Biochemist: The target is the reverse transcriptase zinc-binding domain-containing protein from Daucus carota subsp. sativus.

Target sequence: MPKCAFFFWLAIKNRLLTKDKMRLFEMQVDPRCVLCNGGLESSHHLFSNCPFFAALRAESPVQFNADWDLCRTGAFFIGNTSRIKKRIGGLFIAVAIYHTWKERNFRIHNVGKHNSPSRVLLRVKEMVRERLFSCNSFKRMAANHPGIIPLLY

Starting minibinder: DELDEFVKEQVEKVLGDGGDNRQAIRIILEALKAEGELDLSDEEIDKMAERIAKEDPDAVEEMLKFFDFLQ

Co-folded model of the target and the binder:
Amino acid sequence: MPKCAFFFWLAIKNRLLTKDKMRLFEMQVDPRCVLCNGGLESSHHLFSNCPFFAALRAESPVQFNADWDLCRTGAFFIGNTSRIKKRIGGLFIAVAIYHTWKERNFRIHNVGKHNSPSRVLLRVKEMVRERLFSCNSFKRMAANHPGIIPLLY
Amino acid sequence: DELDEFVKEQVEKVLGDGGDNRQAIRIILEALKAEGELDLSDEEIDKMAERIAKEDPDAVEEMLKFFDFLQ
């Protein structure tokens, strides 16, 4: 999943070309977040405060830190999280960031056309399942931990 | 994904053959452009690869770790 890894890396490094950065480059853009219309777009807003992303994060099989600046330091998970849950959670958040960025770009290029957070969540969960079930090491781990499979749906 | 593994192998080969981080980042960006994930010109890709390599000397190692983590 190079695309998810690349966009995840960009998000961690604060290098996504968000509207706050576009305005620093003197581009004339409406600075509002197209996903929620309730805040100004920045990486911090998109992955901390935006209700759109918060709805995705709330459906994660593991509990994430809501503060993106803490996540960027490596502190993604709240509490003691098992190794298999860290694998699922890490994949979930990377895929969620990717699909959030894709929906943001989709709305910018298709004014008035929106995919709901629920529809985007289905795409996130589908991609997570597709990746995990293609992995033999995960299938073996899941066979020993049957409670893990329901977390993917 | 077999294409995803191909990109990783090309990056590792370039670094193993004495290539630099800018070259490795360019391979990643060009693959993403070919997949329709980036809307950047070839010149913009060159500038982005140069900037990432200069400002983040560990970028390729970190991206490869994320590739492994997401595998």

Structural biologist: Every structure and binding outcome here is computed rather than measured.

Biochemist: What does E9→N do in the binder's first helix?

Structural biologist: Predicted binding is essentially unchanged. Neither side chain keeps a lasting hold on the target, so the lost charge probably matters little. The binder's L70 gains a contact with the target's M1, but the starting design remains the best design so far.

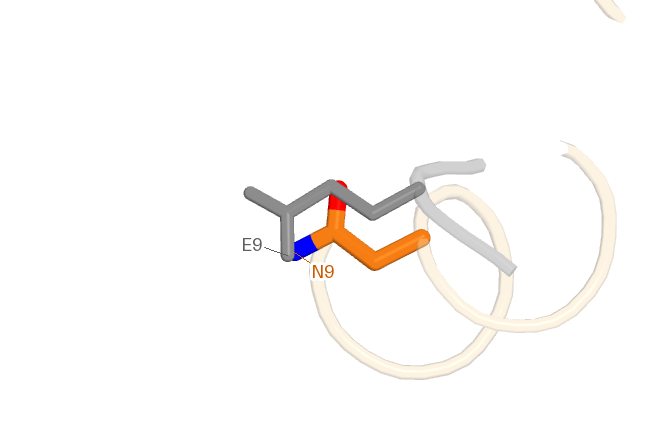
E9→N, with no target residue near enough to draw; close-ups show old side chains in gray, new ones in orange and target residues in blue. Only one of the repeated predictions is pictured each time, with dashes for its possible hydrogen bonds; some don't hold up in repeat predictions, and the text doesn't count them.

Biochemist: And F66→L, in the fourth helix?

Structural biologist: It is predicted to stabilize the complex. Leucine lies against the target's A5, F8 and W9, just as phenylalanine does, while the binder's M48 now reaches the target's F6. A smaller, more flexible hydrophobic side chain may fit this nonpolar patch more comfortably. The mutation is kept.

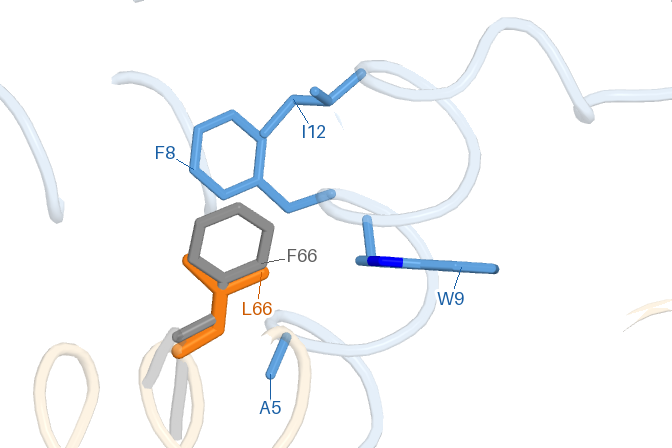
F66→L with target residues A5, F8, W9 and I12.

Biochemist: How does I28→Y/L66→Y fare, in the second and fourth helices?

Structural biologist: It comes out far behind the best design so far in the prediction, with no reliable placement on the target. Beforehand, I28 grazes the target's F6 and L66 covers A5, F8 and W9. Tyrosine's bulk and hydroxyl could disturb either site, so neither mutation can be blamed alone.

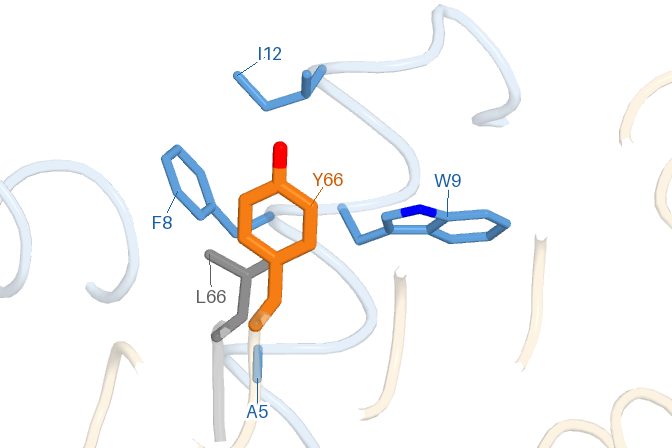
L66→Y with target residues A5, F8, W9 and I12.

Biochemist: What about A59→W, early in the fourth helix?

Structural biologist: This is expected to be a much weaker binder. Alanine's methyl group rests against the target's W9, and there is probably no room for a second large ring. That is an inference, since the mutant's binding position is uncertain.

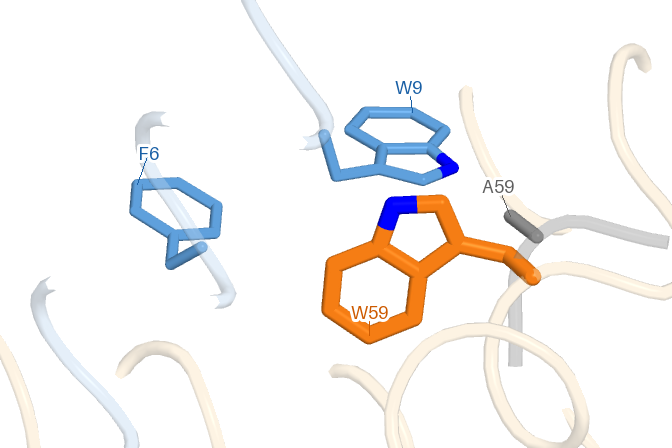
A59→W with target residues F6 and W9.

Biochemist: One turn along, what happens with M63→E?

Structural biologist: It is computed to be strongly unfavorable. Methionine touches the target's F6 and W9, whereas the glutamate design has no dependable bound structure. Burying a charge against those rings would mean stripping away its water, a likely cost.

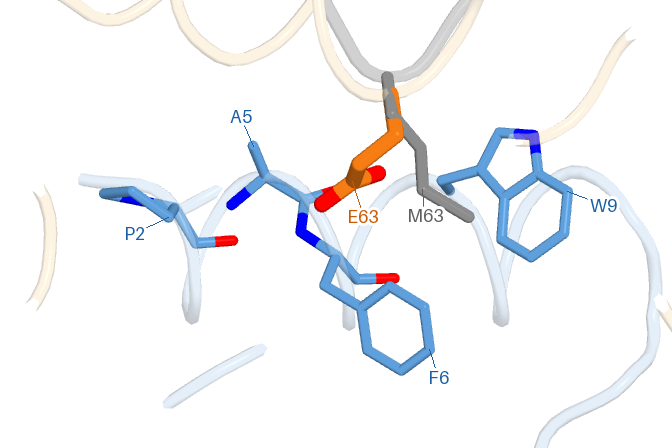
M63→E with target residues P2, A5, F6 and W9.

Biochemist: And L29→Y/E62→L, in the second and fourth helices?

Structural biologist: The pair is predicted to diminish binding sharply, and how it would dock is unclear. L29 originally touches the target's F6, while E62 hydrogen-bonds to W9 and forms a salt bridge with K13. Leucine can make neither polar interaction, and tyrosine may crowd its site, but the effects can't be separated.

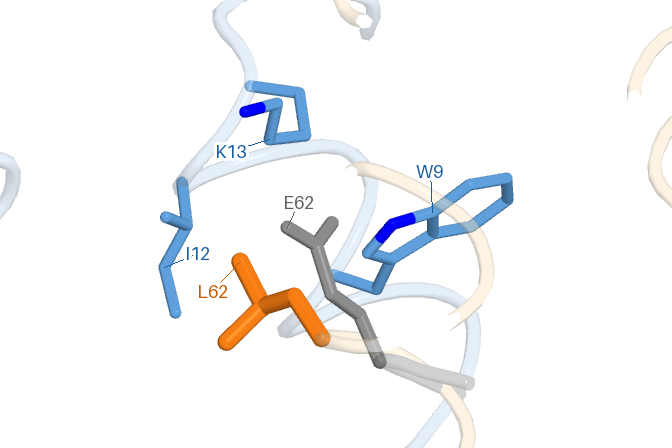
E62→L with target residues W9, I12 and K13.

Biochemist: What comes of R51→E, in the third helix?

Structural biologist: It comes out behind in the prediction. Arginine sits near the target's R15, so reversing the charge might seem helpful, but glutamate finds no stable partner on the target. The contacts don't explain the loss, and R51 stays.

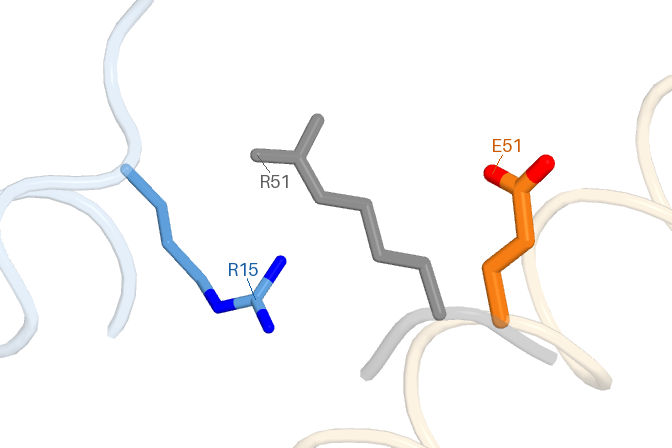
R51→E with the target's R15.

Biochemist: Back in the first helix, how about E12→A?

Structural biologist: The prediction hardly moves. Neither residue engages the target consistently, which fits a position outside the interface. The mutation is not retained.

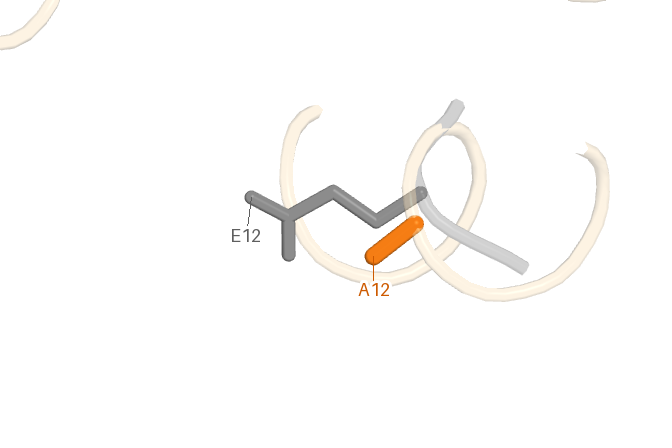
E12→A, with no target residue near enough to draw.

Biochemist: What does M63→R do?

Structural biologist: It is predicted to destabilize the complex severely, leaving no trustworthy arrangement of the two chains. Both charges now fare badly in place of methionine, suggesting that the target's F6 and W9 need a nonpolar neighbor here.

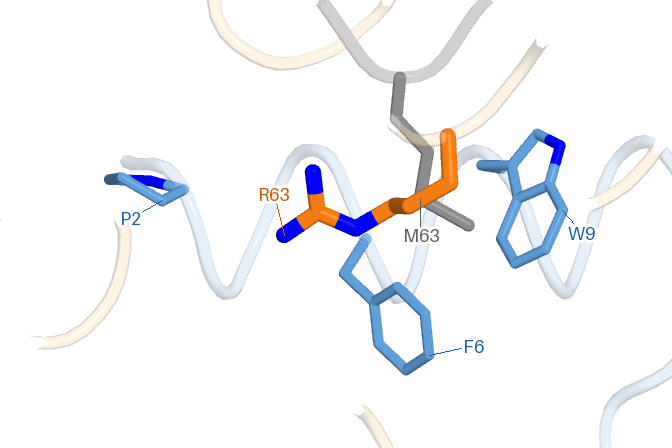
M63→R with target residues P2, F6 and W9.

Biochemist: And L66→G?

Structural biologist: That design is expected to be a far weaker binder, and its placement is unresolved. Glycine has no side chain to cover the target's A5, F8 and W9, and it tends to loosen helices. Taken with the phenylalanine result, this suggests a medium-sized hydrophobic residue suits the site.

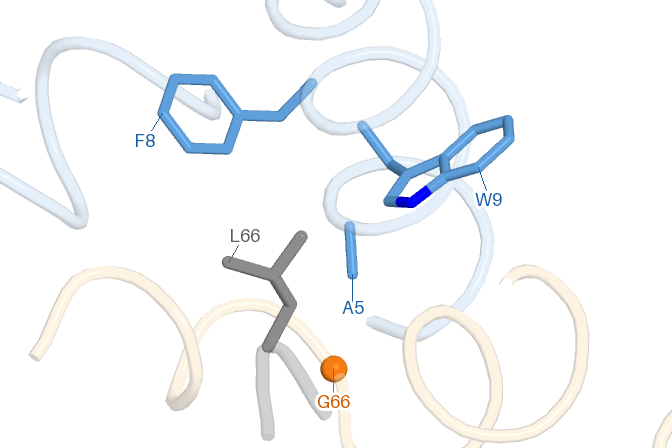
L66→G with target residues A5, F8 and W9.

Biochemist: What about E37→L, in the loop after the second helix?

Structural biologist: It is predicted to boost binding greatly. Glutamate forms salt bridges with the target's K3 and K102 and a hydrogen bond to Y98. Leucine gives these up, nestles against F7, Y98 and K102, and hydrogen-bonds to W101 through its backbone. Covering aromatic surface is plausibly worth more than salt bridges that compete with water.

Other contacts shift too. The binder's I28 settles against the target's F6, L29 moves from F6 to L10, and E35 reaches K3, while D4 loses its contact with M1 and M48 leaves F6. This becomes the best design so far, carrying F66→L/E37→L.

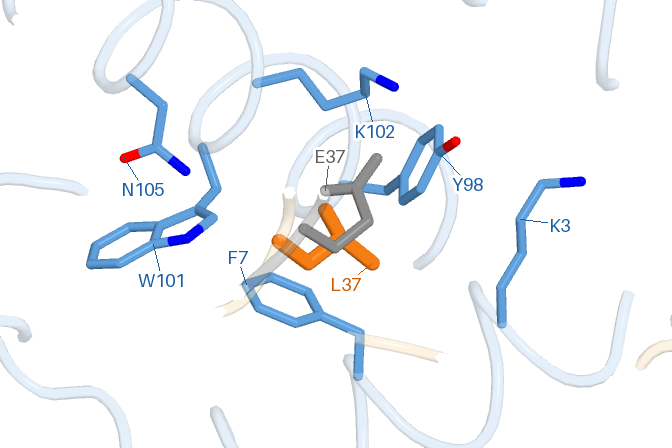
E37→L, with the old binder laid onto the new pose, and target residues K3, F7, Y98, W101, K102 and N105.

Biochemist: How does I28→V compare, in the second helix?

Structural biologist: It comes out about level in the prediction. Valine still touches the target's F6, and the binder's V7 now does too, so either branched hydrophobic residue seems adequate. Isoleucine stays.

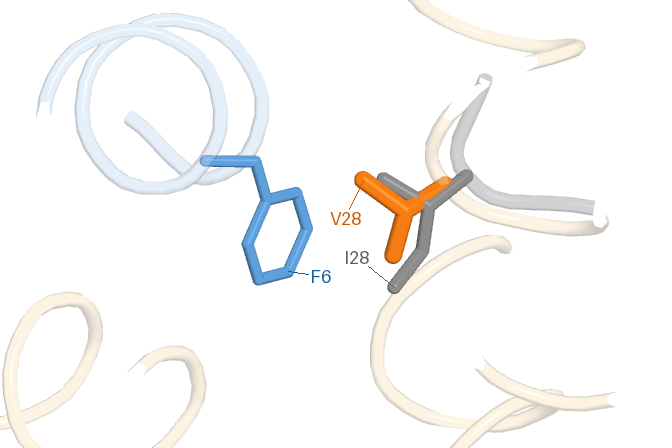
I28→V with the target's F6.

Biochemist: What happens with D20→S/F67→A, in the first loop and fourth helix?

Structural biologist: Together they are computed to be favorable. Position 20 has no persistent target contact either way. At 67, phenylalanine touches the target's M1 and P2, and alanine keeps only P2. The binder's E5 and K8 now reach P2 as well, and D4 hydrogen-bonds to the backbone of the target's K3. Removing the ring may let the first helix approach, though neither mutation is tested alone. Both are carried forward.

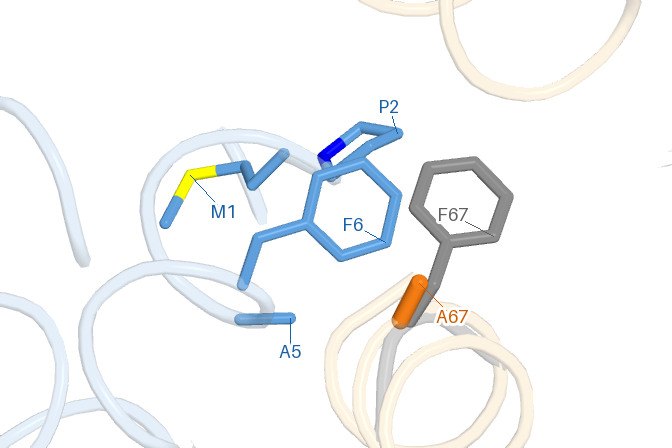
F67→A with target residues M1, P2, A5 and F6.

Biochemist: And N21→D, at the start of the second helix?

Structural biologist: Expected binding stays much the same. Neither asparagine nor aspartate makes a sustained contact with the target, so the added charge has no evident partner there. N21 remains.

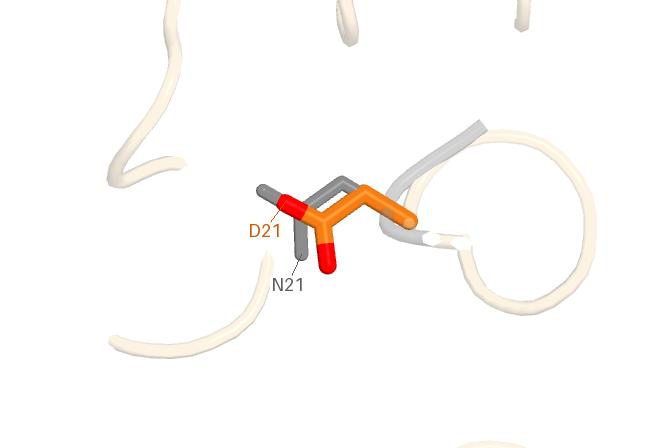
N21→D, with no target residue near enough to draw.

Biochemist: At that helix's other end, what does E35→K do?

Structural biologist: It is predicted to destabilize the complex. Glutamate forms a salt bridge with the target's K3, whereas lysine puts a second positive charge beside it, probably causing repulsion. The binder's D4 trades its hydrogen bond to K3's backbone for a salt bridge with that residue, apparently without making up the loss.

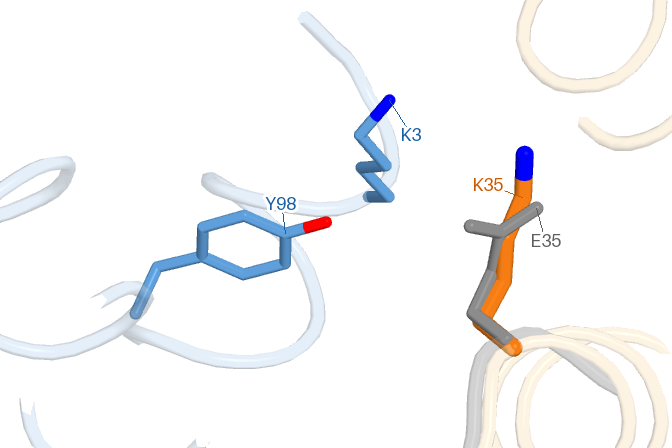
E35→K with target residues K3 and Y98.

Biochemist: How about E62→K, in the fourth helix?

Structural biologist: The prediction puts it behind the best design so far. The hydrogen bond to the target's W9 and the salt bridge with K13 both disappear, and lysine only brushes W9. This single mutation suggests the carboxylate matters, consistent with the earlier pair containing E62→L.

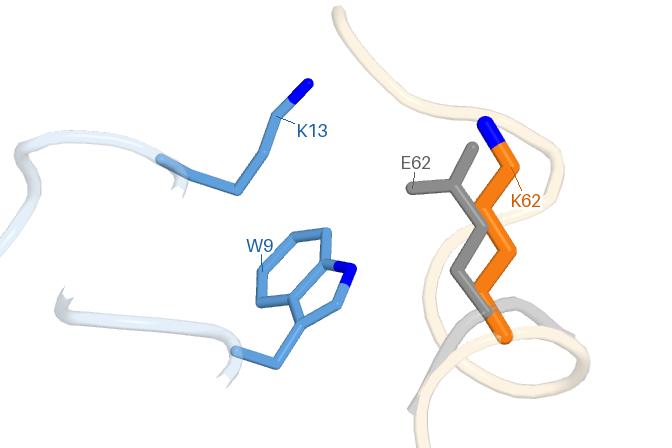
E62→K with target residues W9 and K13.

Biochemist: What comes of D4→Q/L70→R, near the binder's two ends?

Structural biologist: The combination is computed to be highly unfavorable. Glutamine keeps aspartate's contacts with the target's P2 and K3 but loses M1 and the hydrogen bond to K3's backbone. The binder's K8 also leaves P2. At 70, leucine sits against the target's A5, L91 and A94, while arginine merely skims the positively charged R87 and R131. Vacating that hydrophobic patch looks costly, but either mutation could contribute.

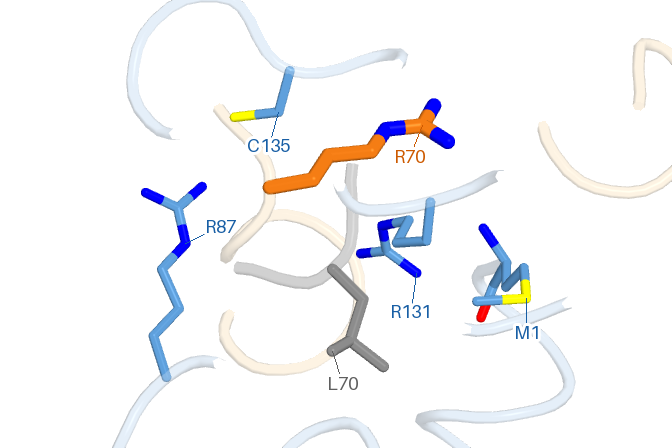
L70→R, with the old binder laid onto the new pose, and target residues M1, R87, R131 and C135.

Biochemist: And Q71→Y, at the binder's C-terminus?

Structural biologist: It is predicted to diminish binding. Glutamine's backbone hydrogen-bonds to the target's R87 and R131. Tyrosine loses those bonds and instead leans against M1, P2 and R131, while the binder's E5 loses P2 and L70 loses A94. The ring may pull the tail out of position.

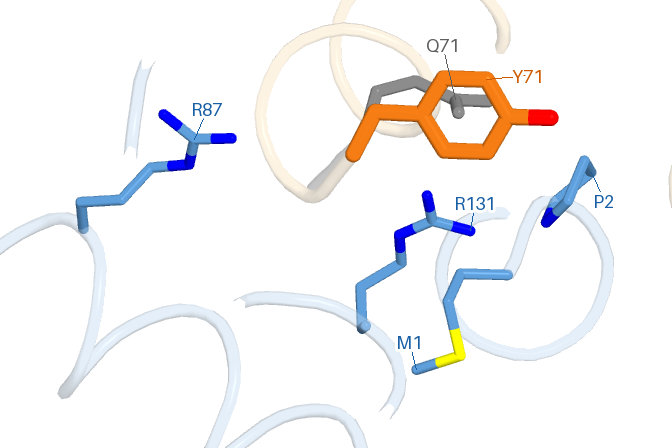
Q71→Y with target residues M1, P2, R87 and R131.

Biochemist: Which design is best overall?

Structural biologist: The one carrying D20→S/E37→L/F66→L/F67→A. It is expected to be a much stronger binder than the starting design, and its interface is modelled with confidence.

Final sequence: DELDEFVKEQVEKVLGDGGSNRQAIRIILEALKAEGLLDLSDEEIDKMAERIAKEDPDAVEEMLKLADFLQ

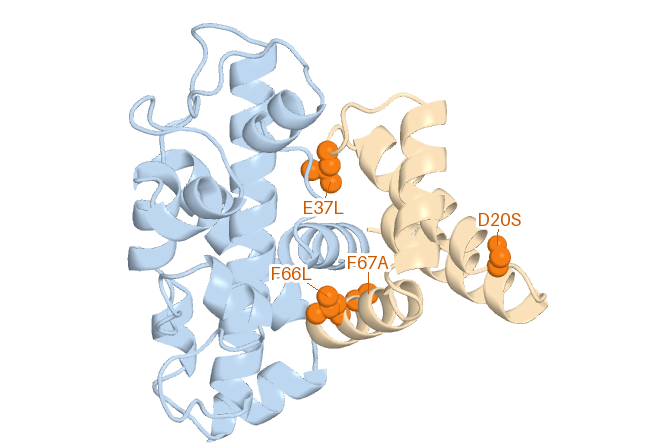
The final complex, with the target in pale blue, the binder in pale orange and side chains that differ from the start as orange spheres.

Biochemist: So what does this target want from a binder?

Structural biologist: The predictions favor well-fitted nonpolar side chains along the target's first helix: a small residue at binder position 59 against W9, methionine at 63 against F6 and W9, leucine at 66 against F8 and W9, and isoleucine or valine at 28 against F6. Leucine at 37, beside the target's F7, Y98 and W101, brings the largest computed gain. Leucine at 70 and alanine at 67 also appear suitable, though that evidence comes from paired mutations.

Around this core, they favor acidic residues facing the target's lysines, with binder E35 at K3 and E62 at K13, and glutamine at 71 with its backbone bonded to R87 and R131. The binder's E55 and D56 also pair with the target's R15 but are untested, and glutamate at nearby 51 comes out behind arginine. The predictions argue against bulky rings at 59 or 71, either charge at 63, glycine at 66, and lysine at 35 or 62.